Biochemist: The target is a B3 domain-containing protein from Fagaceae.

Target sequence: MGGRDKLLVIQKKLFETDITKGNNRFSIPLRQIVRTDFLTEEEKEKFRAGQEIRVQFIDPMLESGRVVLVQWDMPKDTGNTSSTYALRSTWNKVRESNGLKIDDVVQLWSFRVATKKLAMMLLLLIQTKDGFVLRLCWLRKQRMNSQCQALVFKV

Starting minibinder: NDSDEELEELMIKRAGMLQDLSMTKEIWQMGEARLKLMEKEGKKLGGEAAEKAKKRRKKLRKNIEKLKKEWKANVKKFKKVEKEFKARQ

In silico complex, binder last:
């Protein structure tokens, strides 16, 4: 495999606000991001200019679509700014069709398609008696062994 | 020169197509693994929950087959690019 820039952006439990229909967004708090280098400098400049990015999106059932990635900055009382990325526009459709609920654990991955455009895939982790199970064929080549069966992720 | 530029463009196109083929295959393989887990968990369900889970599994199977078809079609396109690349070397 020629290796794309596939990066785990965030693993999180879904918040109540991710499930609230009126919000129509999946939050990506910067403090919870695993890989902050999933964006190019050009894409970061777009956010600084108040622009948004349309992203190819693959949901947990492998349904392809588009979502909108935004950055929201919120001033703090201390004068600092708190930032969050968010996926919006079609998030309610993704949420409803996949039966996503509060406390479901998801992983958001980013990668690049041949045109260098950002794409994202959402994985829904299946919870077992002792933890979460995800078949990790996606990560197999990075680990160099037989960890494609199941891996328990503690949240 | 123009011939070297055309070859470089073809090399980049070929590399991108190969990466996209590999990515598509990894995605449907992950989908197959997920389908097995969903089938296992679905056996624990009854009533309306079981019917919803069955619909989701059916949708996932359909999307896996769609990706396989796309991969096969893109392999044919890749073979044309590979032939052109070899002819220019």
């Amino acid at each position: 495999m020629g290796g794309r820039d596939k990066l785990l952006v965030i693993q999180k439990k879904l918040f109540e606000t991710d499930i609230t229909k009126g919000n129509n967004r999946f939050s990506i708090p910067l403090r919870q991001i695993v890989r902050t280098d999933f964006l190019t400098e050009e894409e970061k400049e777009k956010f600084r200019a108040g622009q948004e990015i349309r992203v190819q999106f693959i949901d947990p059932m492998l349904e392809s679509g588009r979502v909108v990635l935004v950055q929201w900055d919120m001033p703090k009382d201390t004068g600092n700014t708190s930032s969050t990325y968010a996926l919006r526009s079609t998030w309610n459709k993704v949420r409803e069709s996949n039966g996503l609920k509060i406390d479901d654990v998801v992983q958001l991955w980013s990668f690049r398609v041949a045109t260098k455009k950002l794409a994202m895939m959402l994985l829904l982790l299946i919870q077992t008696k002792d933890g979460f199970v995800l078949r990790l064929c996606w990560l197999r080549k990075q680990r160099m062994n037989s960890q494609c069966q199941a891996l328990v992720f503690k949240v | 020169n123009d011939s070297d530029e055309e070859l470089e463009e073809l090399m980049i196109k070929r590399a991108g197509m190969l990466q996209d083929l590999s990515m598509t295959k990894e995605i449907w393989q992950m989908g197959e693994a997920r389908l097995k887990l969903m089938e296992k968990e679905g056996k624990k369900l009854g009533g309306e929950a079981a019917e919803k889970a069955k619909k989701r599994r059916k949708k996932l199977r359909k999307n896996i087959e769609k990706l396989k078809k796309e991969w096969k079609a893109n392999v044919k396109k890749f073979k044309k690019v590979e032939k052109e690349f070899k002819a220019r070397q």

All structures and outcomes here are computed predictions, unconfirmed by experiment.

Do the binder edits R to Q at position 34, L to K at 37, I to V at 64 and L to D at 67 tend to improve or spoil binding?

Structural biologist: They spoil predicted binding badly, so the starting design remains the parent sequence. Originally, R34 hydrogen-bonds to the target's L124 backbone, while L37 and L67 cover target I126 and L62 respectively. The candidate cannot be placed reliably, perhaps because charges now face those hydrophobic residues.

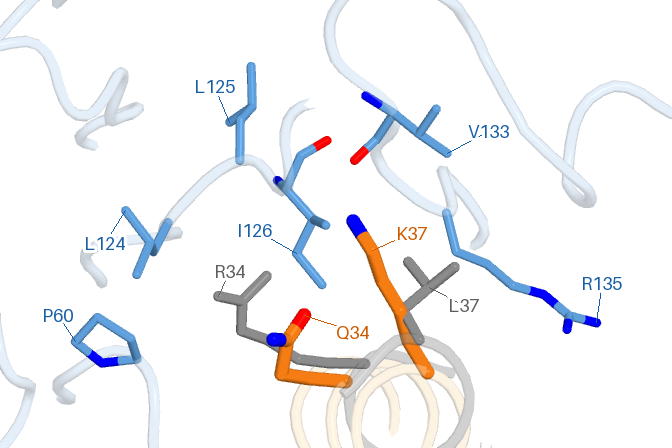
R to Q at position 34 and L to K at 37, overlaid on the parent pose, with old side chains gray, new ones orange and target residues, including L124 and I126, blue. Dashes in these pictures mark polar contacts in a single prediction; the discussion ignores those that don't recur across predictions.

Biochemist: Is affinity likely to rise or fall with Q to R at position 19, E to D at 26, M to Y at 30 and R to Y at 34?

Structural biologist: It is predicted to rise, and this becomes the parent sequence. In a shifted pose, Y30 reaches target L62, L123 and L134 and takes over the L124 backbone bond from position 34, whose tyrosine rests on target P60. R19 trades target G2 for a salt bridge with D5, D26 keeps the bridge to target K6, and D20 leaves target A114. No single edit can be credited.

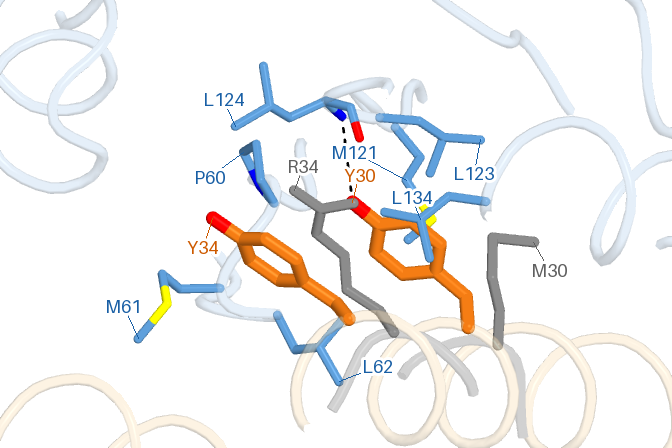
M to Y at position 30 and R to Y at 34, with target P60, L62 and L124.

Biochemist: I need something at least as good as the parent sequence. Does S to F at position 22, with L to R at 37, L to N at 60 and E to A at 70, clear that bar?

Structural biologist: No, it is predicted to fall far short, with no dependable pose. Positions 22 and 70 had little contact, but L37 lay against target I126 and L60 against target M61 and L62. Polar replacements probably suit those surfaces poorly.

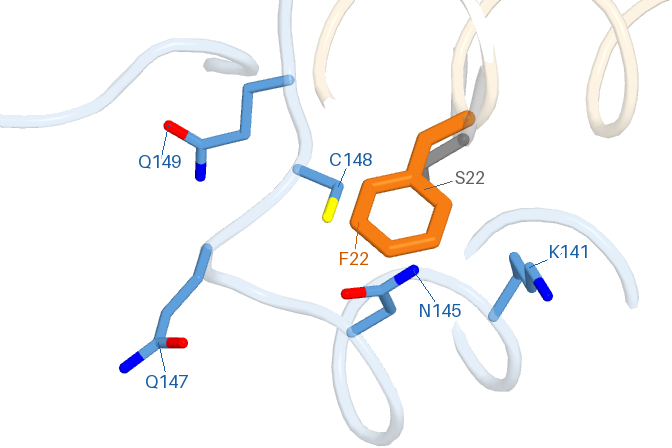
S to F at position 22, overlaid near target K141 and N145.

Biochemist: Do M to W at position 23 and Y to M at 34 help or harm binding?

Structural biologist: They harm predicted binding. Position 23 leaves target F111 and W138 for G3 and W109, while M34 only grazes target P60. The binder shifts, possibly to accommodate tryptophan, and loses its bridge to target D5.

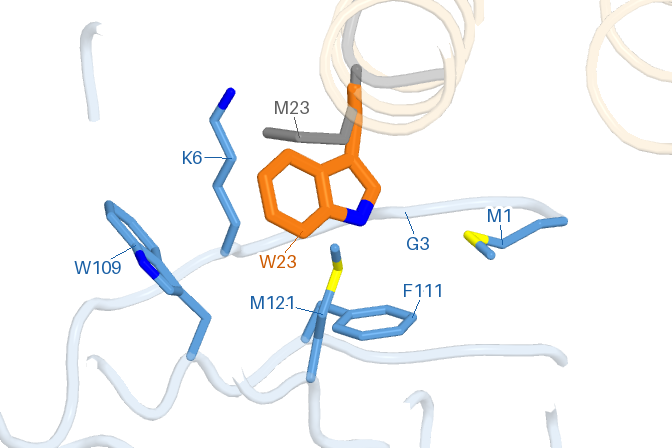
M to W at position 23 in the candidate's pose, with target K6, W109 and F111.

Biochemist: Would you expect a gain or loss from Y to L at position 30, L to W at 37, I to M at 64 and K to W at 66?

Structural biologist: A large loss of predicted affinity. Leucine cannot reproduce Y30's hydrogen bond to target L124, which may contribute, but there is no trustworthy pose to check.

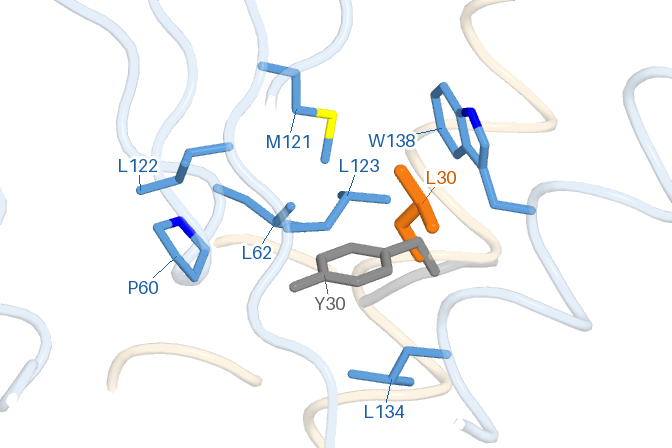
Y to L at position 30, overlaid near target L62, M121 and L123.

Biochemist: Does N to I at position 63 at least match the parent sequence?

Structural biologist: No, its predicted binding is far worse. N63 hydrogen-bonds to target E63 and the M61 backbone. Isoleucine's side chain can do neither, and no convincing pose emerges, suggesting that this spot needs polar contacts.

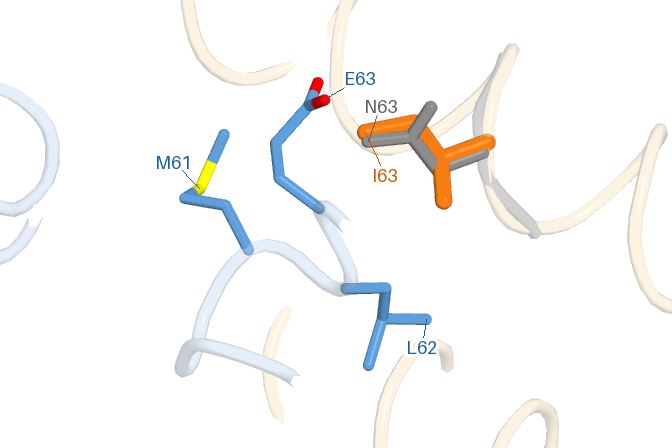
N to I at position 63, overlaid near target M61, L62 and E63.

Biochemist: Is binding better or worse with Y to A at position 34, M to L at 38, I to F at 64 and L to F at 67?

Structural biologist: Much worse in the prediction, with the placement uncertain. Y34 and M38 rested on target P60 and M61 respectively. Removing the ring may cost packing, and the phenylalanines may crowd target L62.

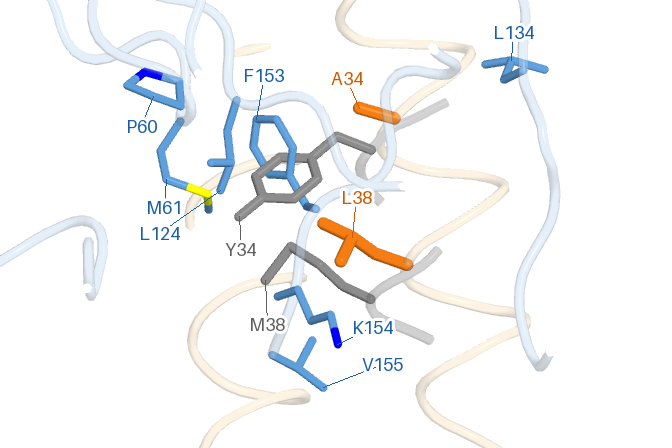
Y to A at position 34 and M to L at 38, with target P60 and M61.

Biochemist: Assess the affinity change for D to Y at position 20, I to L at 27, R to P at 56 and N to S at 63.

Structural biologist: A loss is predicted. The binder sits differently, with previously unengaged position 20 now on target P60, L62 and L123. Position 27 leaves target L62 and M121, and positions 56 and 63 lose their hydrogen bonds. Proline may also disturb the second helix.

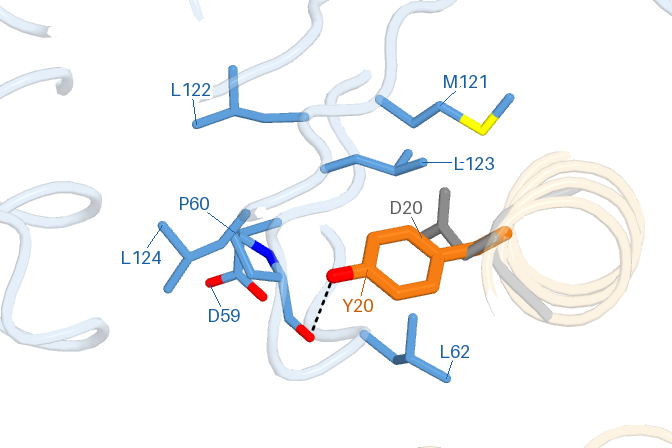
D to Y at position 20 in the candidate's pose, with target P60, L62 and L123.

Biochemist: Do L to N at position 60 and L to Q at 67 meet the bar?

Structural biologist: No, the prediction falls far below it and gives no reliable pose. L60 covered target M61 and L62, whereas L67 only brushed the latter, so I suspect mainly the lost hydrophobic packing at 60.

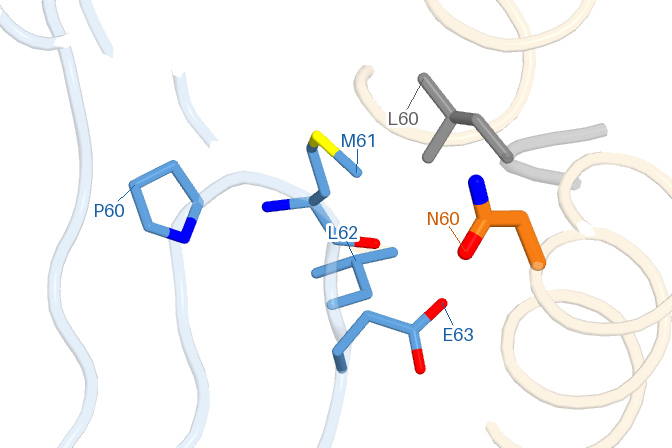
L to N at position 60, with target M61 and L62.

Biochemist: Do M to I at position 23 and E to D at 70 improve or spoil binding?

Structural biologist: They improve predicted binding, and both carry forward. I23 keeps target F111 but gives up methionine's contacts with K6 and W138. Neither residue at 70 steadily touches the target. These contacts don't explain the gain.

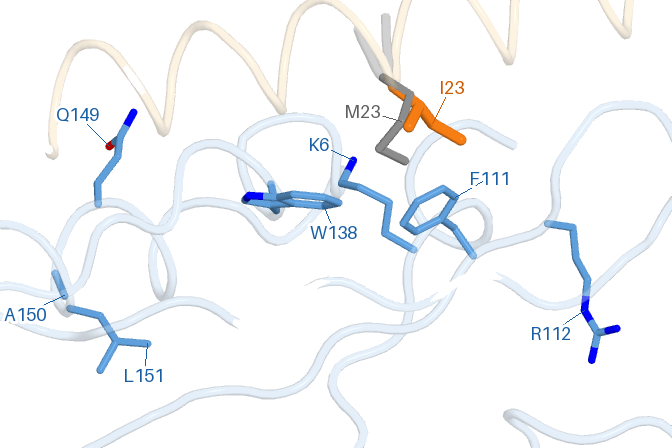
M to I at position 23, with target K6, F111 and W138.

Biochemist: Is affinity gained or lost with S to D at position 22 and G to R at 31?

Structural biologist: Predicted affinity drops sharply, leaving the pose unresolved. S22 had no lasting contact and G31 grazed target L62. Arginine might not fit there, or aspartate might repel target D5.

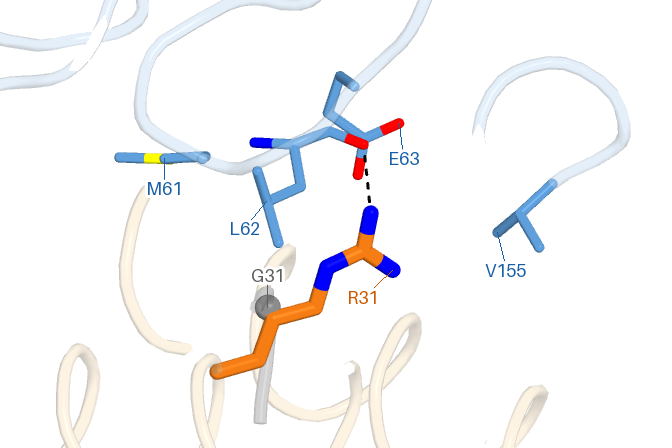
G to R at position 31, with target M61, L62 and E63.

Biochemist: Does Y to G at position 34 hold up against the parent sequence?

Structural biologist: No, predicted binding falls short. The ring lay against target P60 and I126, while glycine merely skims L134. The pose shifts, breaking Y30's bond to target L124 and R19's bridge to target D5, so the ring probably helps seat the helix.

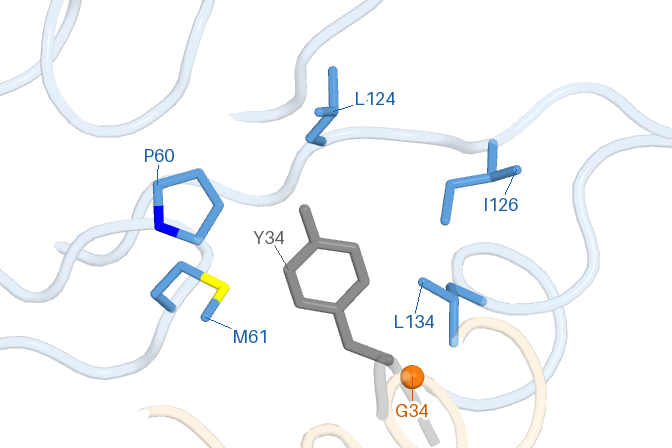
Y to G at position 34, with target P60, I126 and L134.

Biochemist: Does S to R at position 22 strengthen or weaken binding?

Structural biologist: It strengthens predicted binding and joins the parent sequence. Where serine made no steady contact, R22 takes over the salt bridge to target D5 from R19. Position 22 may offer better geometry for that pairing.

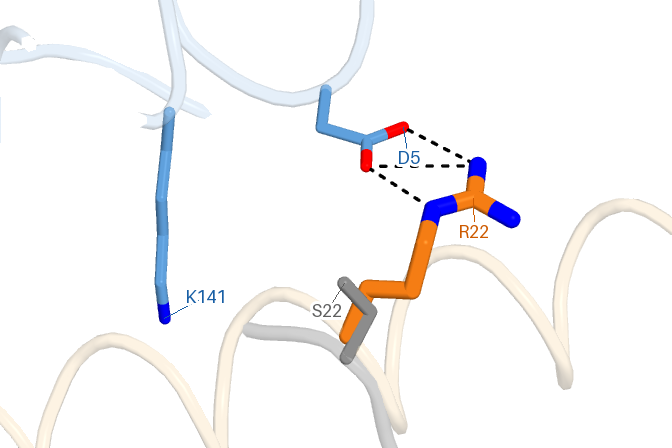
S to R at position 22, with target D5 and K141.

Biochemist: Which way does affinity go with Y to E at position 30, L to K at 37, K to R at 59 and N to D at 63?

Structural biologist: Steeply down in the prediction, without a credible pose. Charges replace Y30 and L37, which faced hydrophobic target residues such as M121 and I126. Arginine could preserve K59's bridge to target E63, but D63 may repel that glutamate.

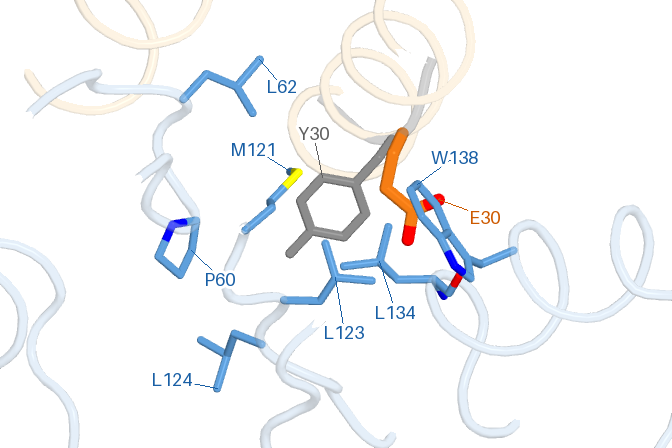
Y to E at position 30, overlaid near target M121, L123 and W138.

Biochemist: Is a candidate with Y to G at position 30, L to N at 37, R to N at 56 and L to V at 67 good enough?

Structural biologist: No, its predicted binding is weaker. In a shifted pose, N37 still meets target I126, but G30 loses tyrosine's packing, N56 loses the bond to target S97, and V67 leaves target L62. The smaller side chains probably cover too little.

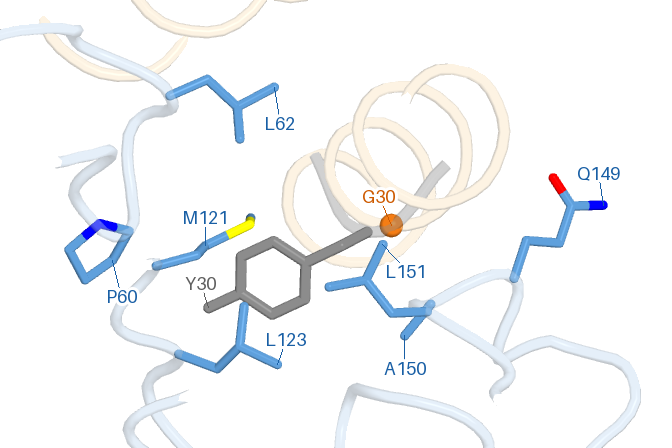
Y to G at position 30, with target L62, M121 and L123.

Biochemist: Do D to E at position 20 and R to K at 56 help or hurt?

Structural biologist: Seemingly neither: predicted binding holds, and the parent sequence stays. E20 turns a marginal contact into a hydrogen bond with the target's A114 backbone, while K56 keeps target M61 but loses the S97 bond. The effects may cancel, or both be small.

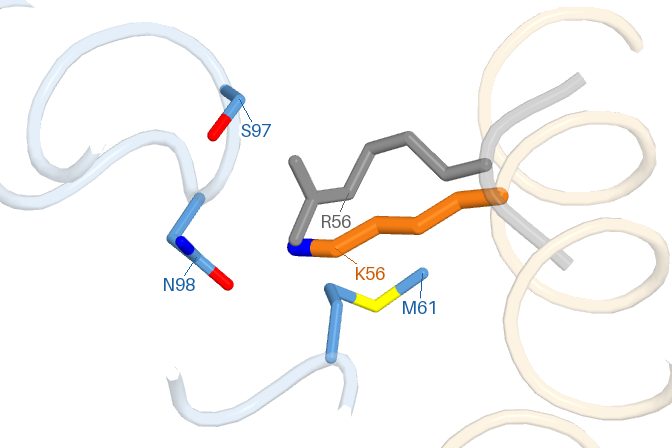
R to K at position 56, with target M61, S97 and N98.

Biochemist: Which design is best overall?

Structural biologist: The one carrying R19, R22, I23, D26, Y30, Y34 and D70, predicted to bind far better than the start: NDSDEELEELMIKRAGMLRDLRITKDIWQYGEAYLKLMEKEGKKLGGEAAEKAKKRRKKLRKNIEKLKKDWKANVKKFKKVEKEFKARQ

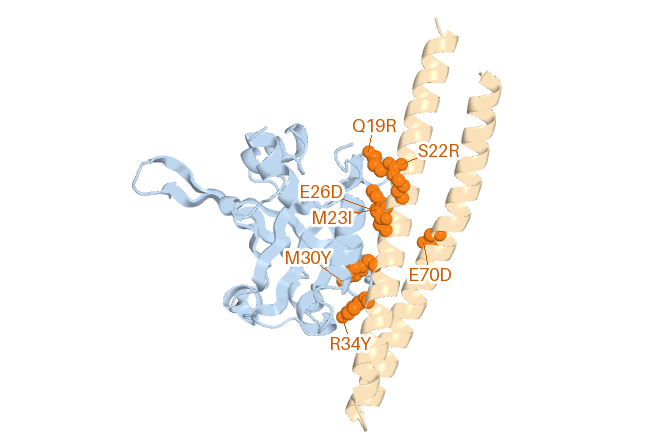
The final complex, with the target pale blue, the binder pale orange and side chains differing from the start as orange spheres.

Biochemist: What does this target want from a binder?

Structural biologist: The predictions favor a hydrophobic center with polar anchors. On the first helix, Y30 fills the target patch around L62, M121 and L123 and bonds to the L124 backbone, flanked by I23, I27, L37 and the Y34 ring. Complementary charges lie alongside: R22 for target D5, and D26 for target K6 and K141.

On the second helix, they favor leucines at 60 and 67 against target L62, N63 bonding to target M61 and E63, K59 pairing with that glutamate, and a long basic residue at 56.

Single edits support R22, Y34 and N63, while the rest relies on contacts and combined edits. The predictions argue against removing the rings at 30 and 34, making 63 hydrophobic, making 37, 60 or 67 polar, and possibly putting tryptophan at 23.